The target is a bacterial thioredoxin-like fold domain-containing protein.

Target sequence: MALFGKKKEEVKTEPTCACNGSTEVFEAEGCCGSAENTVTSIKVLGAGCKSCHEQYENAKKAVADLGLPVEVEYITDMEKVTAYGVMSMPALVVNEKVVSMGKVLKSAEVIKLFGKLGF

Starting minibinder sequence: NEFIRGEIELWRLQIKRAKNLGKLLERMEEAVDIHLENAKENGYMSPEDIEMYKRVFQVFRKRILKANGKGKFSAADDAELEAELKEVLQ

The two are predicted to dock like this:
Amino acid sequence: MALFGKKKEEVKTEPTCACNGSTEVFEAEGCCGSAENTVTSIKVLGAGCKSCHEQYENAKKAVADLGLPVEVEYITDMEKVTAYGVMSMPALVVNEKVVSMGKVLKSAEVIKLFGKLGF
Amino acid sequence: NEFIRGEIELWRLQIKRAKNLGKLLERMEEAVDIHLENAKENGYMSPEDIEMYKRVFQVFRKRILKANGKGKFSAADDAELEAELKEVLQ
């Protein structure tokens, strides 16, 4: 009765950009960071603590400063947060790829991070 | 220390999802190291909160290591984890 699923296939990360939200940054260099020059979504994951709110505000400021045509979403539903596979909060997710976790990045640091991602 | 409570909830949920407890613990250790370094640099955690965060992580580490030896994290393991966390957090 040990029915492994198609779900386990998602862990075999041959270089796919279709991260299922529970993938953390690792050997999959073919994920969002290599192919995407366009931001389509930005999310901050957090449980609602002060540091998570600060990350959210810093991300919004960075987006505004860069003139990006996306809104930053603040995700506090712990089932959704857990599904991204992060081990610490706050976390920053760009195009469904976790690009930072366990840090509170200043807006300038977020801008620098976005530049490294090609934005 | 709302942030510590959030981390506890996250880690308990991640344990439920985990297929490999040893791999999970490695990821937790890396994330804890990153978080402590950033918190120290940015000063958003008091020395007391930093110490509590470390103690909480050590409780998780101990229980995960024991459960990893059995190949699963059982309901009994979760109950022992919760009891130990309660003592640490007061």

Every structure and every change in binding described here is predicted, and none has been measured.

The first candidate, K19W, performs about as well in silico as its parent, meaning the best design so far, here the starting sequence. Position 19 lies in a binder loop, where neither lysine nor tryptophan makes lasting contact with the target. The mutation is not kept.

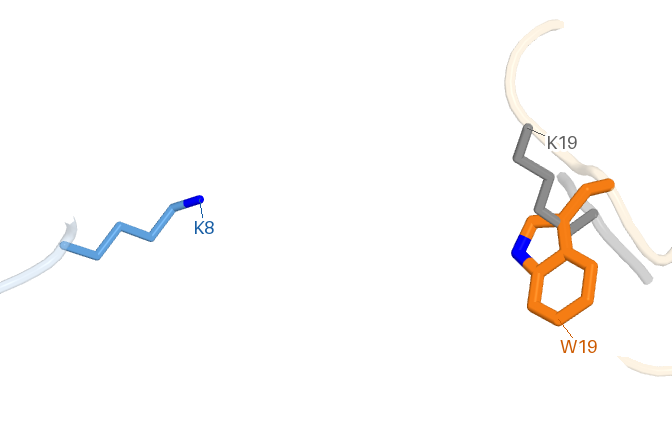
K19W is shown with target K8, with the old side chain in gray, the new one in orange and the target residue in blue. Dashes in these pictures mark polar contacts in a single prediction; a bond that most other predictions lack is treated as absent in the text.

Combining G6A, H35Q and N38D gives a better predicted binder. On the binder's second helix, Q35 keeps the histidine's hydrogen bond to target S88 and its contact with G102, and adds a bond to the M89 backbone. D38, like the asparagine, lies against target K103 and bonds to the V104 backbone. In the first helix, A6 only grazes the target, as glycine does, though alanine may steady the helix. Binder I34 also gains contact with target G102, and binder Y44 with target E54. No mutation can be credited alone, and all three pass into the new parent.

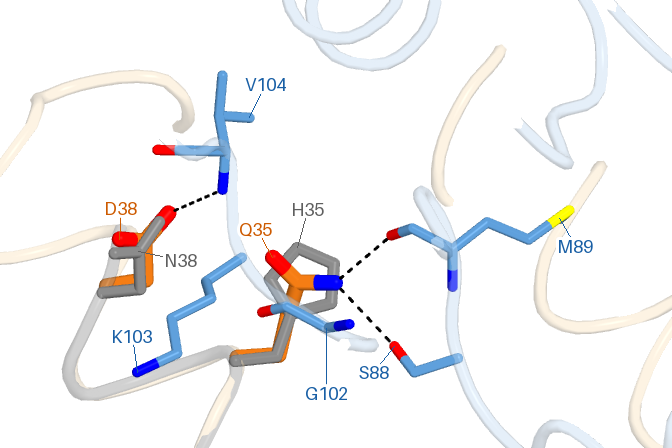
H35Q and N38D are shown with target S88, M89, G102, K103 and V104.

With L10Y, R27Y and A31Y, the candidate underperforms the parent in silico. The parent's L10, in the first helix, nestles among target M78, V86, M87, S88 and M89, while its R27 and A31 meet M87 from the second helix. The mutant docks differently, with the tyrosines off M87 and toward target V98 and its neighbors. The rings are probably too bulky, taken together, for the original fit, and the parent stands.

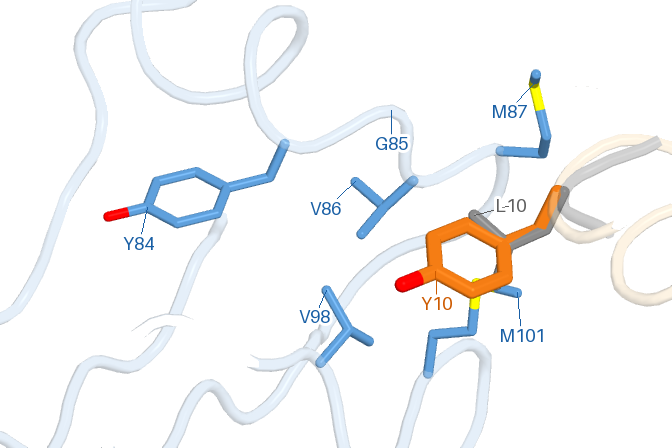
L10Y is shown with target Y84, G85, V86, M87, V98 and M101, with the old binder superposed on the new pose.

E2H outperforms the parent in silico and is carried forward. At the start of the first helix, the glutamate just brushes target C49, and the histidine has no consistent partner in this model. The contacts do not explain the gain.

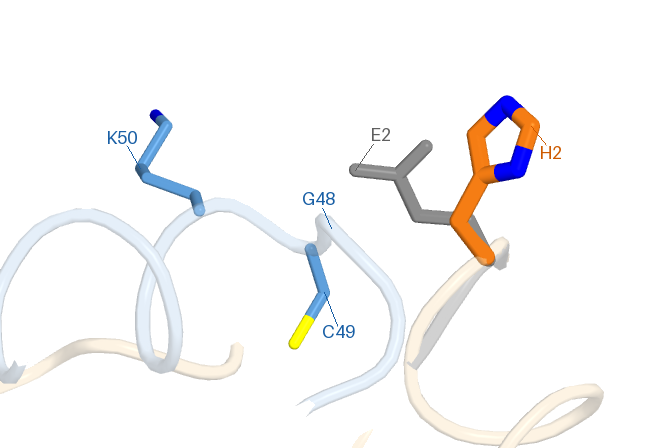
E2H appears with target G48, C49 and K50.

E7Q makes a poorer predicted binder and is dropped. From the first helix, E7 rests against target S88 and hydrogen bonds both to it and to the M89 backbone. Glutamine bonds to the target's M87 backbone instead, and binder Q35 loses its own bond to S88. An amide replaces an accepting oxygen with a donor, so the site seems to prefer a carboxylate even at similar size.

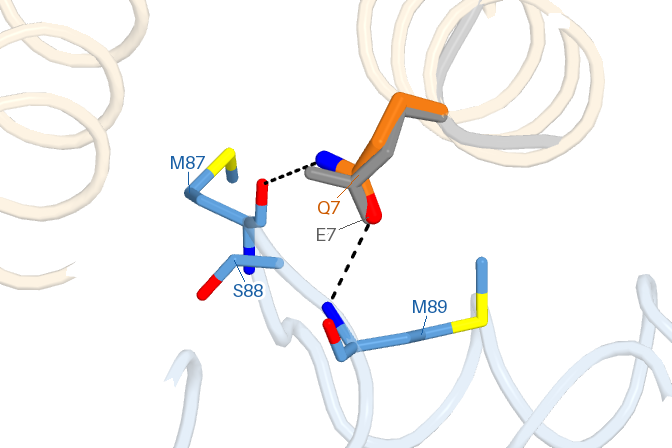
E7Q is drawn with target M87, S88 and M89.

The candidate carrying F3Y, E7S and R27I is a much poorer predicted binder. Y3 keeps the contact with target C49 and adds a bond to the M89 backbone, and I27 still meets target M87. Serine, however, appears too short to reach the glutamate's partners, and binder Q35 also loses its bonds to target S88 and M89. That broken network is a plausible cause, but the mutations are not separated here, and none is kept.

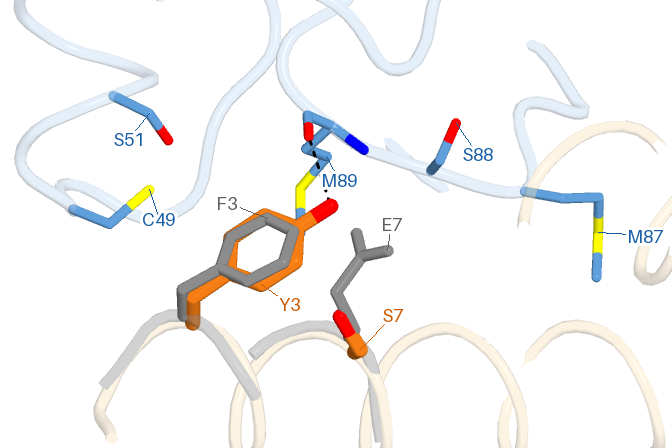
F3Y and E7S are shown with target C49, S51, M87, S88 and M89.

Together, E7I, A31W and N42Q underperform the parent by a wide margin in silico. The isoleucine side chain cannot hydrogen bond and only skims target M87, S88 and M89. On the second helix, W31 reaches target M101 as well as M87, and Q42 trades a bond to target K106 for one to the V104 backbone. Losing E7 may outweigh the new contacts, although the other mutations could also hurt. The parent is unchanged.

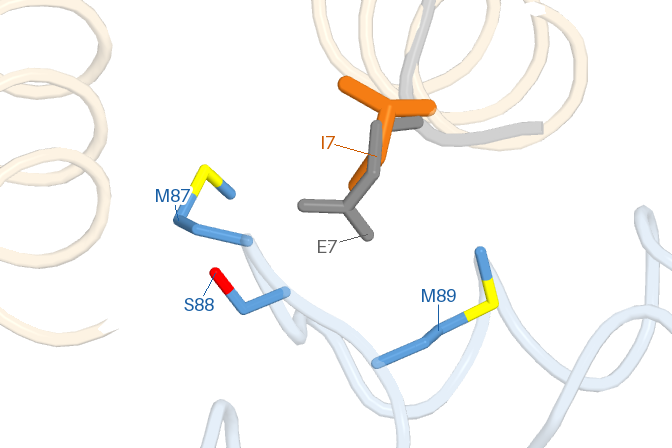
E7I appears with target M87, S88 and M89.

E9R leaves predicted binding essentially level and is not adopted. Either residue leans on target M78 from the first helix. Since reversing the charge matters so little, the contact probably uses the aliphatic stem that both side chains offer.

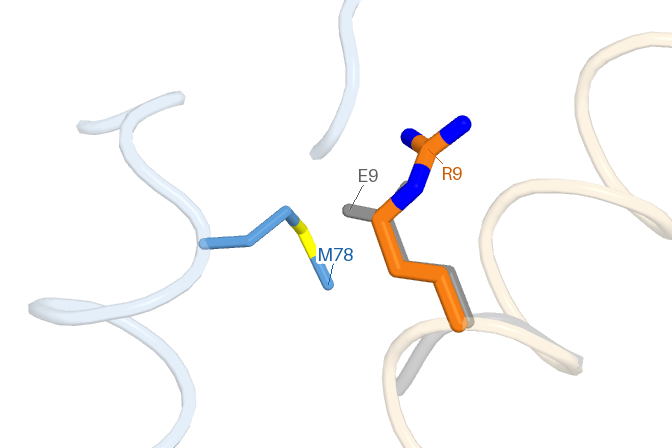
E9R is shown with target M78.

M28L also matches the parent in silico, near enough, and methionine stays. Both side chains reach from the second helix to target M87, suggesting that another hydrophobic residue of similar size can do this job.

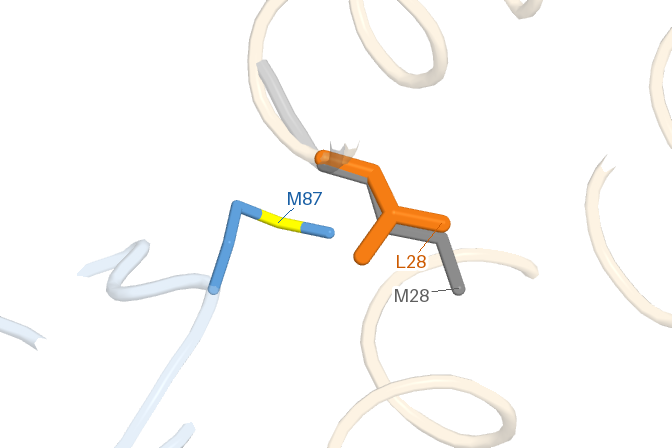
M28L is drawn with target M87.

At the same position, M28E yields a far poorer predicted binder and is discarded. The complex cannot be modelled reliably, so there are no new contacts to read. Given that leucine is tolerated, the likely problem is a charge in the greasy patch that receives target M87, which might also disturb the binder's own fold.

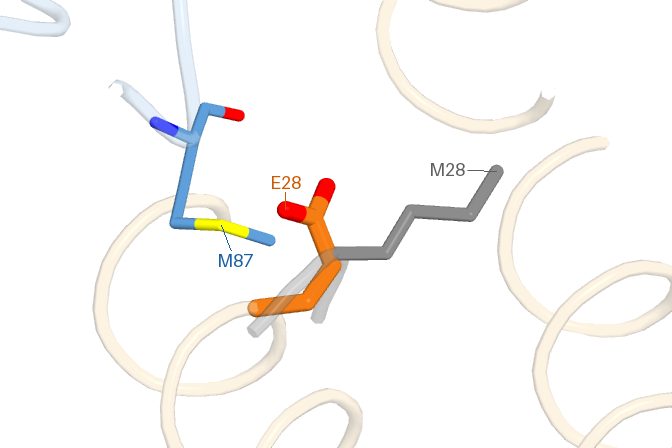
M28E is drawn with target M87.

The Q14Y candidate underperforms heavily in silico. In the first helix, Q14 hydrogen bonds to the target backbone at T82 and V86 while lying against T82, G85 and M87. Tyrosine keeps the V86 bond but gives up the T82 bond and the G85 contact, and binder L10, W11 and R17 each lose some packing. The ring seems to crowd a place where a slim amide can bridge backbone groups, and Q14 is retained.

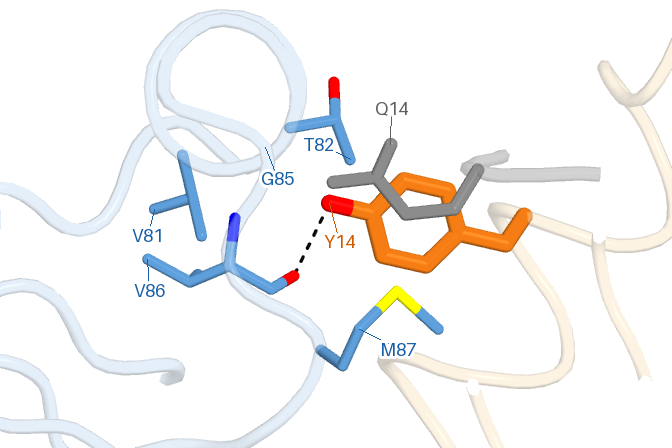
Q14Y appears with target V81, T82, G85, V86 and M87.

L10N is a much poorer predicted binder than the parent. Asparagine makes new hydrogen bonds to target T82 and the V86 backbone, but of the leucine's broad packing only the contact with target M78 survives. Those bonds apparently cannot repay the lost hydrophobic burial, so leucine remains.

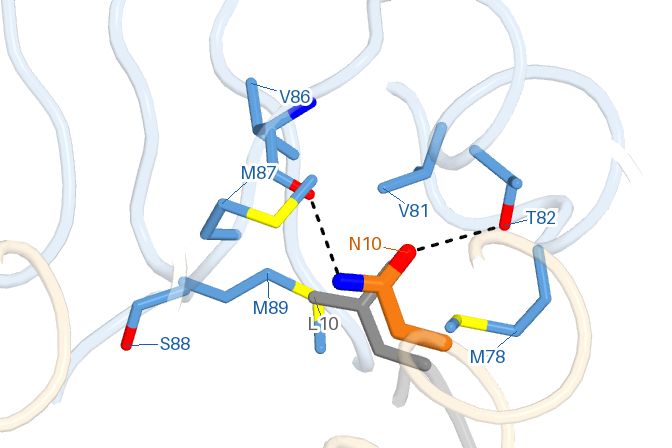
L10N is shown with target M78, V81, T82, V86, M87, S88 and M89.

A6D, W11Y and L13Y, all in the first helix, produce a candidate that falls far below the parent in silico. In the parent, A6 sits close to target A47, M78 and M89, W11 lies on target M87 and bonds to its backbone, and L13 covers target M78 and T82. The mutant has no trustworthy docked structure and is set aside. A charge near the methionines or a poor fit of either tyrosine could be responsible.

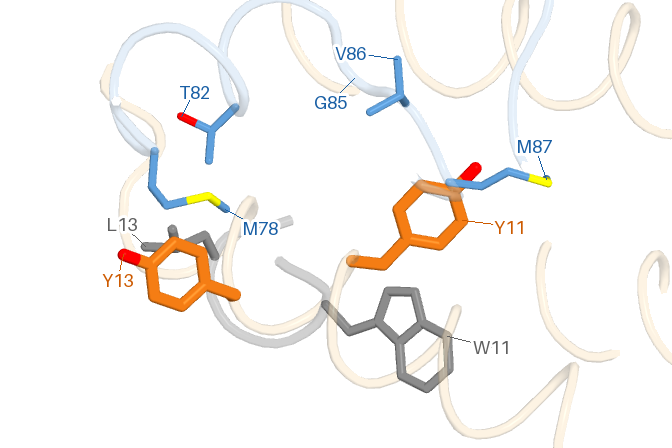
W11Y and L13Y are drawn with target M78, T82, G85, V86 and M87.

R17H gives a poorer predicted binder and is not kept. The long arginine lies against target T82 from the first helix, whereas histidine hardly reaches it. The shorter side chain probably leaves that part of the target less well covered.

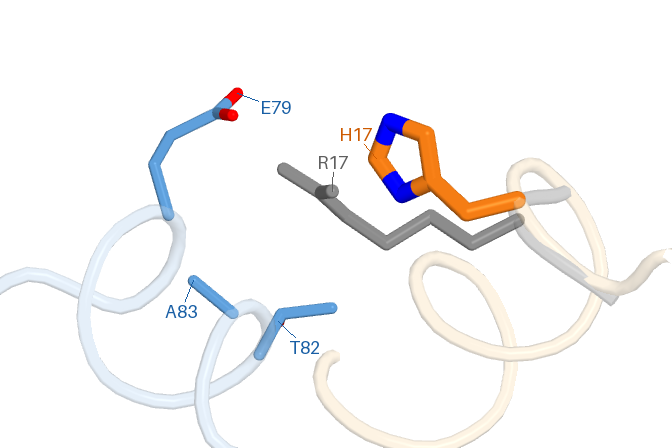
R17H appears with target E79, T82 and A83.

With N42K, the candidate outperforms the parent in silico and replaces it. On the second helix, the asparagine hydrogen bonds to target K106; lysine instead bonds to the target's V104 backbone and forms a salt bridge with E109. Its length and positive charge appear to suit the site, even though binder W11 and I34 lose packing against target M87 and G102, respectively. The earlier Q42 also reaches V104, but has no charge and comes with other mutations.

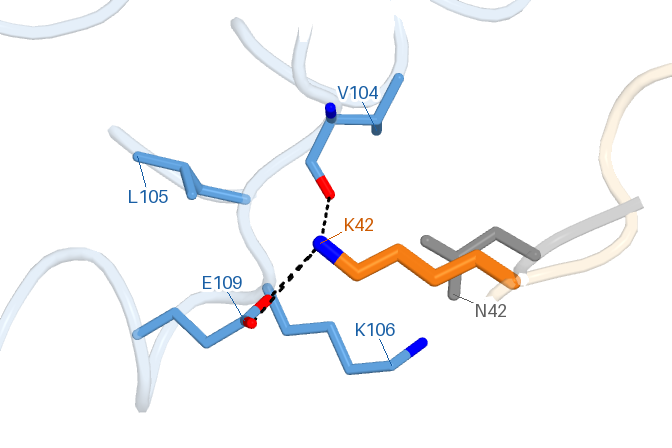
N42K is shown with target V104, L105, K106 and E109.

E7K underperforms this new parent in silico and is dropped. Lysine still hydrogen bonds to target S88 but misses the M89 backbone, and binder F3 comes away from target C49. A bond to S88 alone seems insufficient.

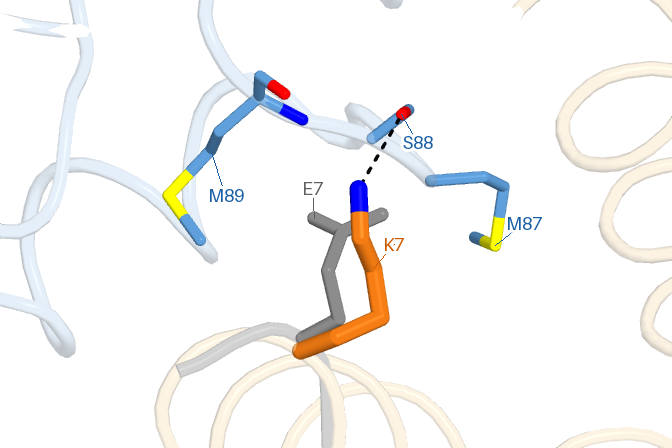
E7K is drawn with target M87, S88 and M89.

E7R is likewise a poorer predicted binder, so glutamate stays. Arginine lies along target M89 and bonds to its backbone, but misses S88. Binder F3 again loses target C49, and binder Q35 moves its backbone bond from target M89 to G102. No replacement tried at position 7 bonds to S88 and M89 together, which may be why all of those candidates fall short.

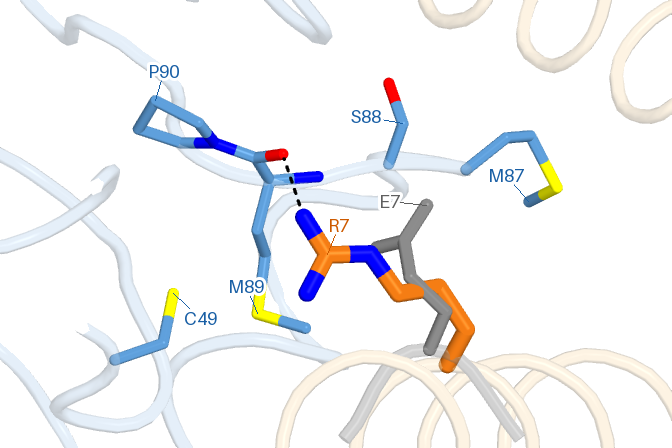
E7R appears with target C49, M87, S88, M89 and P90.

F3Y on its own makes a much poorer predicted binder and is rejected. The first-helix ring still touches target C49, and tyrosine adds a hydrogen bond to the M89 backbone. Elsewhere, binder Q35 gains a bond to the target's G102 backbone and binder Y44 loses contact with target S51. These changes do not readily explain so large a drop, though burying a hydroxyl near binder E7 and Q35 could be costly. The result also cautions against blaming E7S alone for the earlier triple mutant containing F3Y.

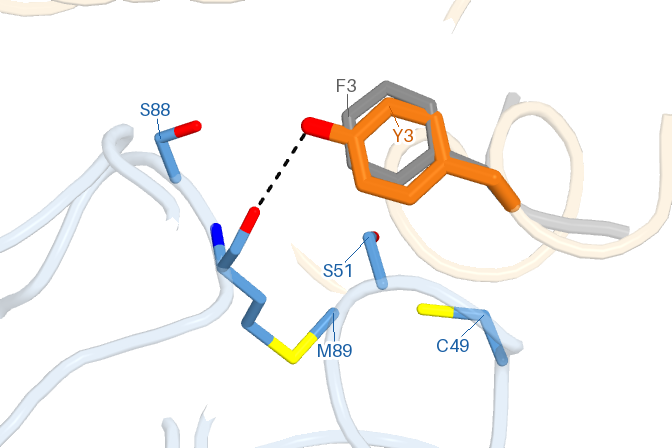
F3Y is shown with target C49, S51, S88 and M89.

The best design overall is the N42K candidate, which carries E2H, G6A, H35Q, N38D and N42K. It is a far better predicted binder than the starting design, and its interface is modelled with confidence.

Final sequence: NHFIRAEIELWRLQIKRAKNLGKLLERMEEAVDIQLEDAKEKGYMSPEDIEMYKRVFQVFRKRILKANGKGKFSAADDAELEAELKEVLQ

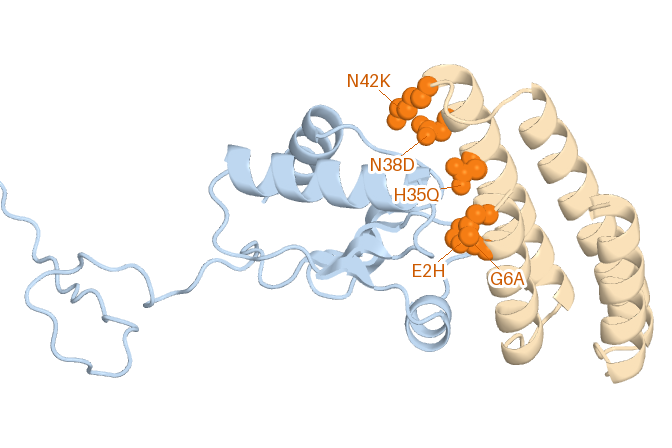
The whole final complex is shown with the target in pale blue, the binder in pale orange and the side chains that differ from the start as orange spheres.

The predictions favor a binder that covers the target's methionines with well-fitted hydrophobic side chains and hydrogen bonds to the backbone around them. At the center, binder position 10 wants leucine, spanning target M78 and V86 through M89. Binder L24, R27, M28 and A31 gather around target M87, with methionine or leucine serving at 28. Binder L13 and the long R17 cover target T82, while position 9 accepts either glutamate or arginine against target M78.

The favored polar residues on the binder are a glutamate at 7 joining target S88 to the M89 backbone, a glutamine at 14 bridging the target's T82 and V86 backbone, and a lysine at 42 reaching target V104 and E109. Binder A6, Q35 and D38 are supported only as a group. Phenylalanine is preferred to tyrosine at 3, against target C49, which binder H2 also touches in the final model.

The predictions argue against replacing binder E7, putting an acid at 28 or a small polar residue at 10, shortening R17 to histidine, and introducing tyrosine at 3 or 14, or at 10, 27 and 31 together. As L10N and F3Y show, an extra hydrogen bond to this target does not by itself make a better predicted binder.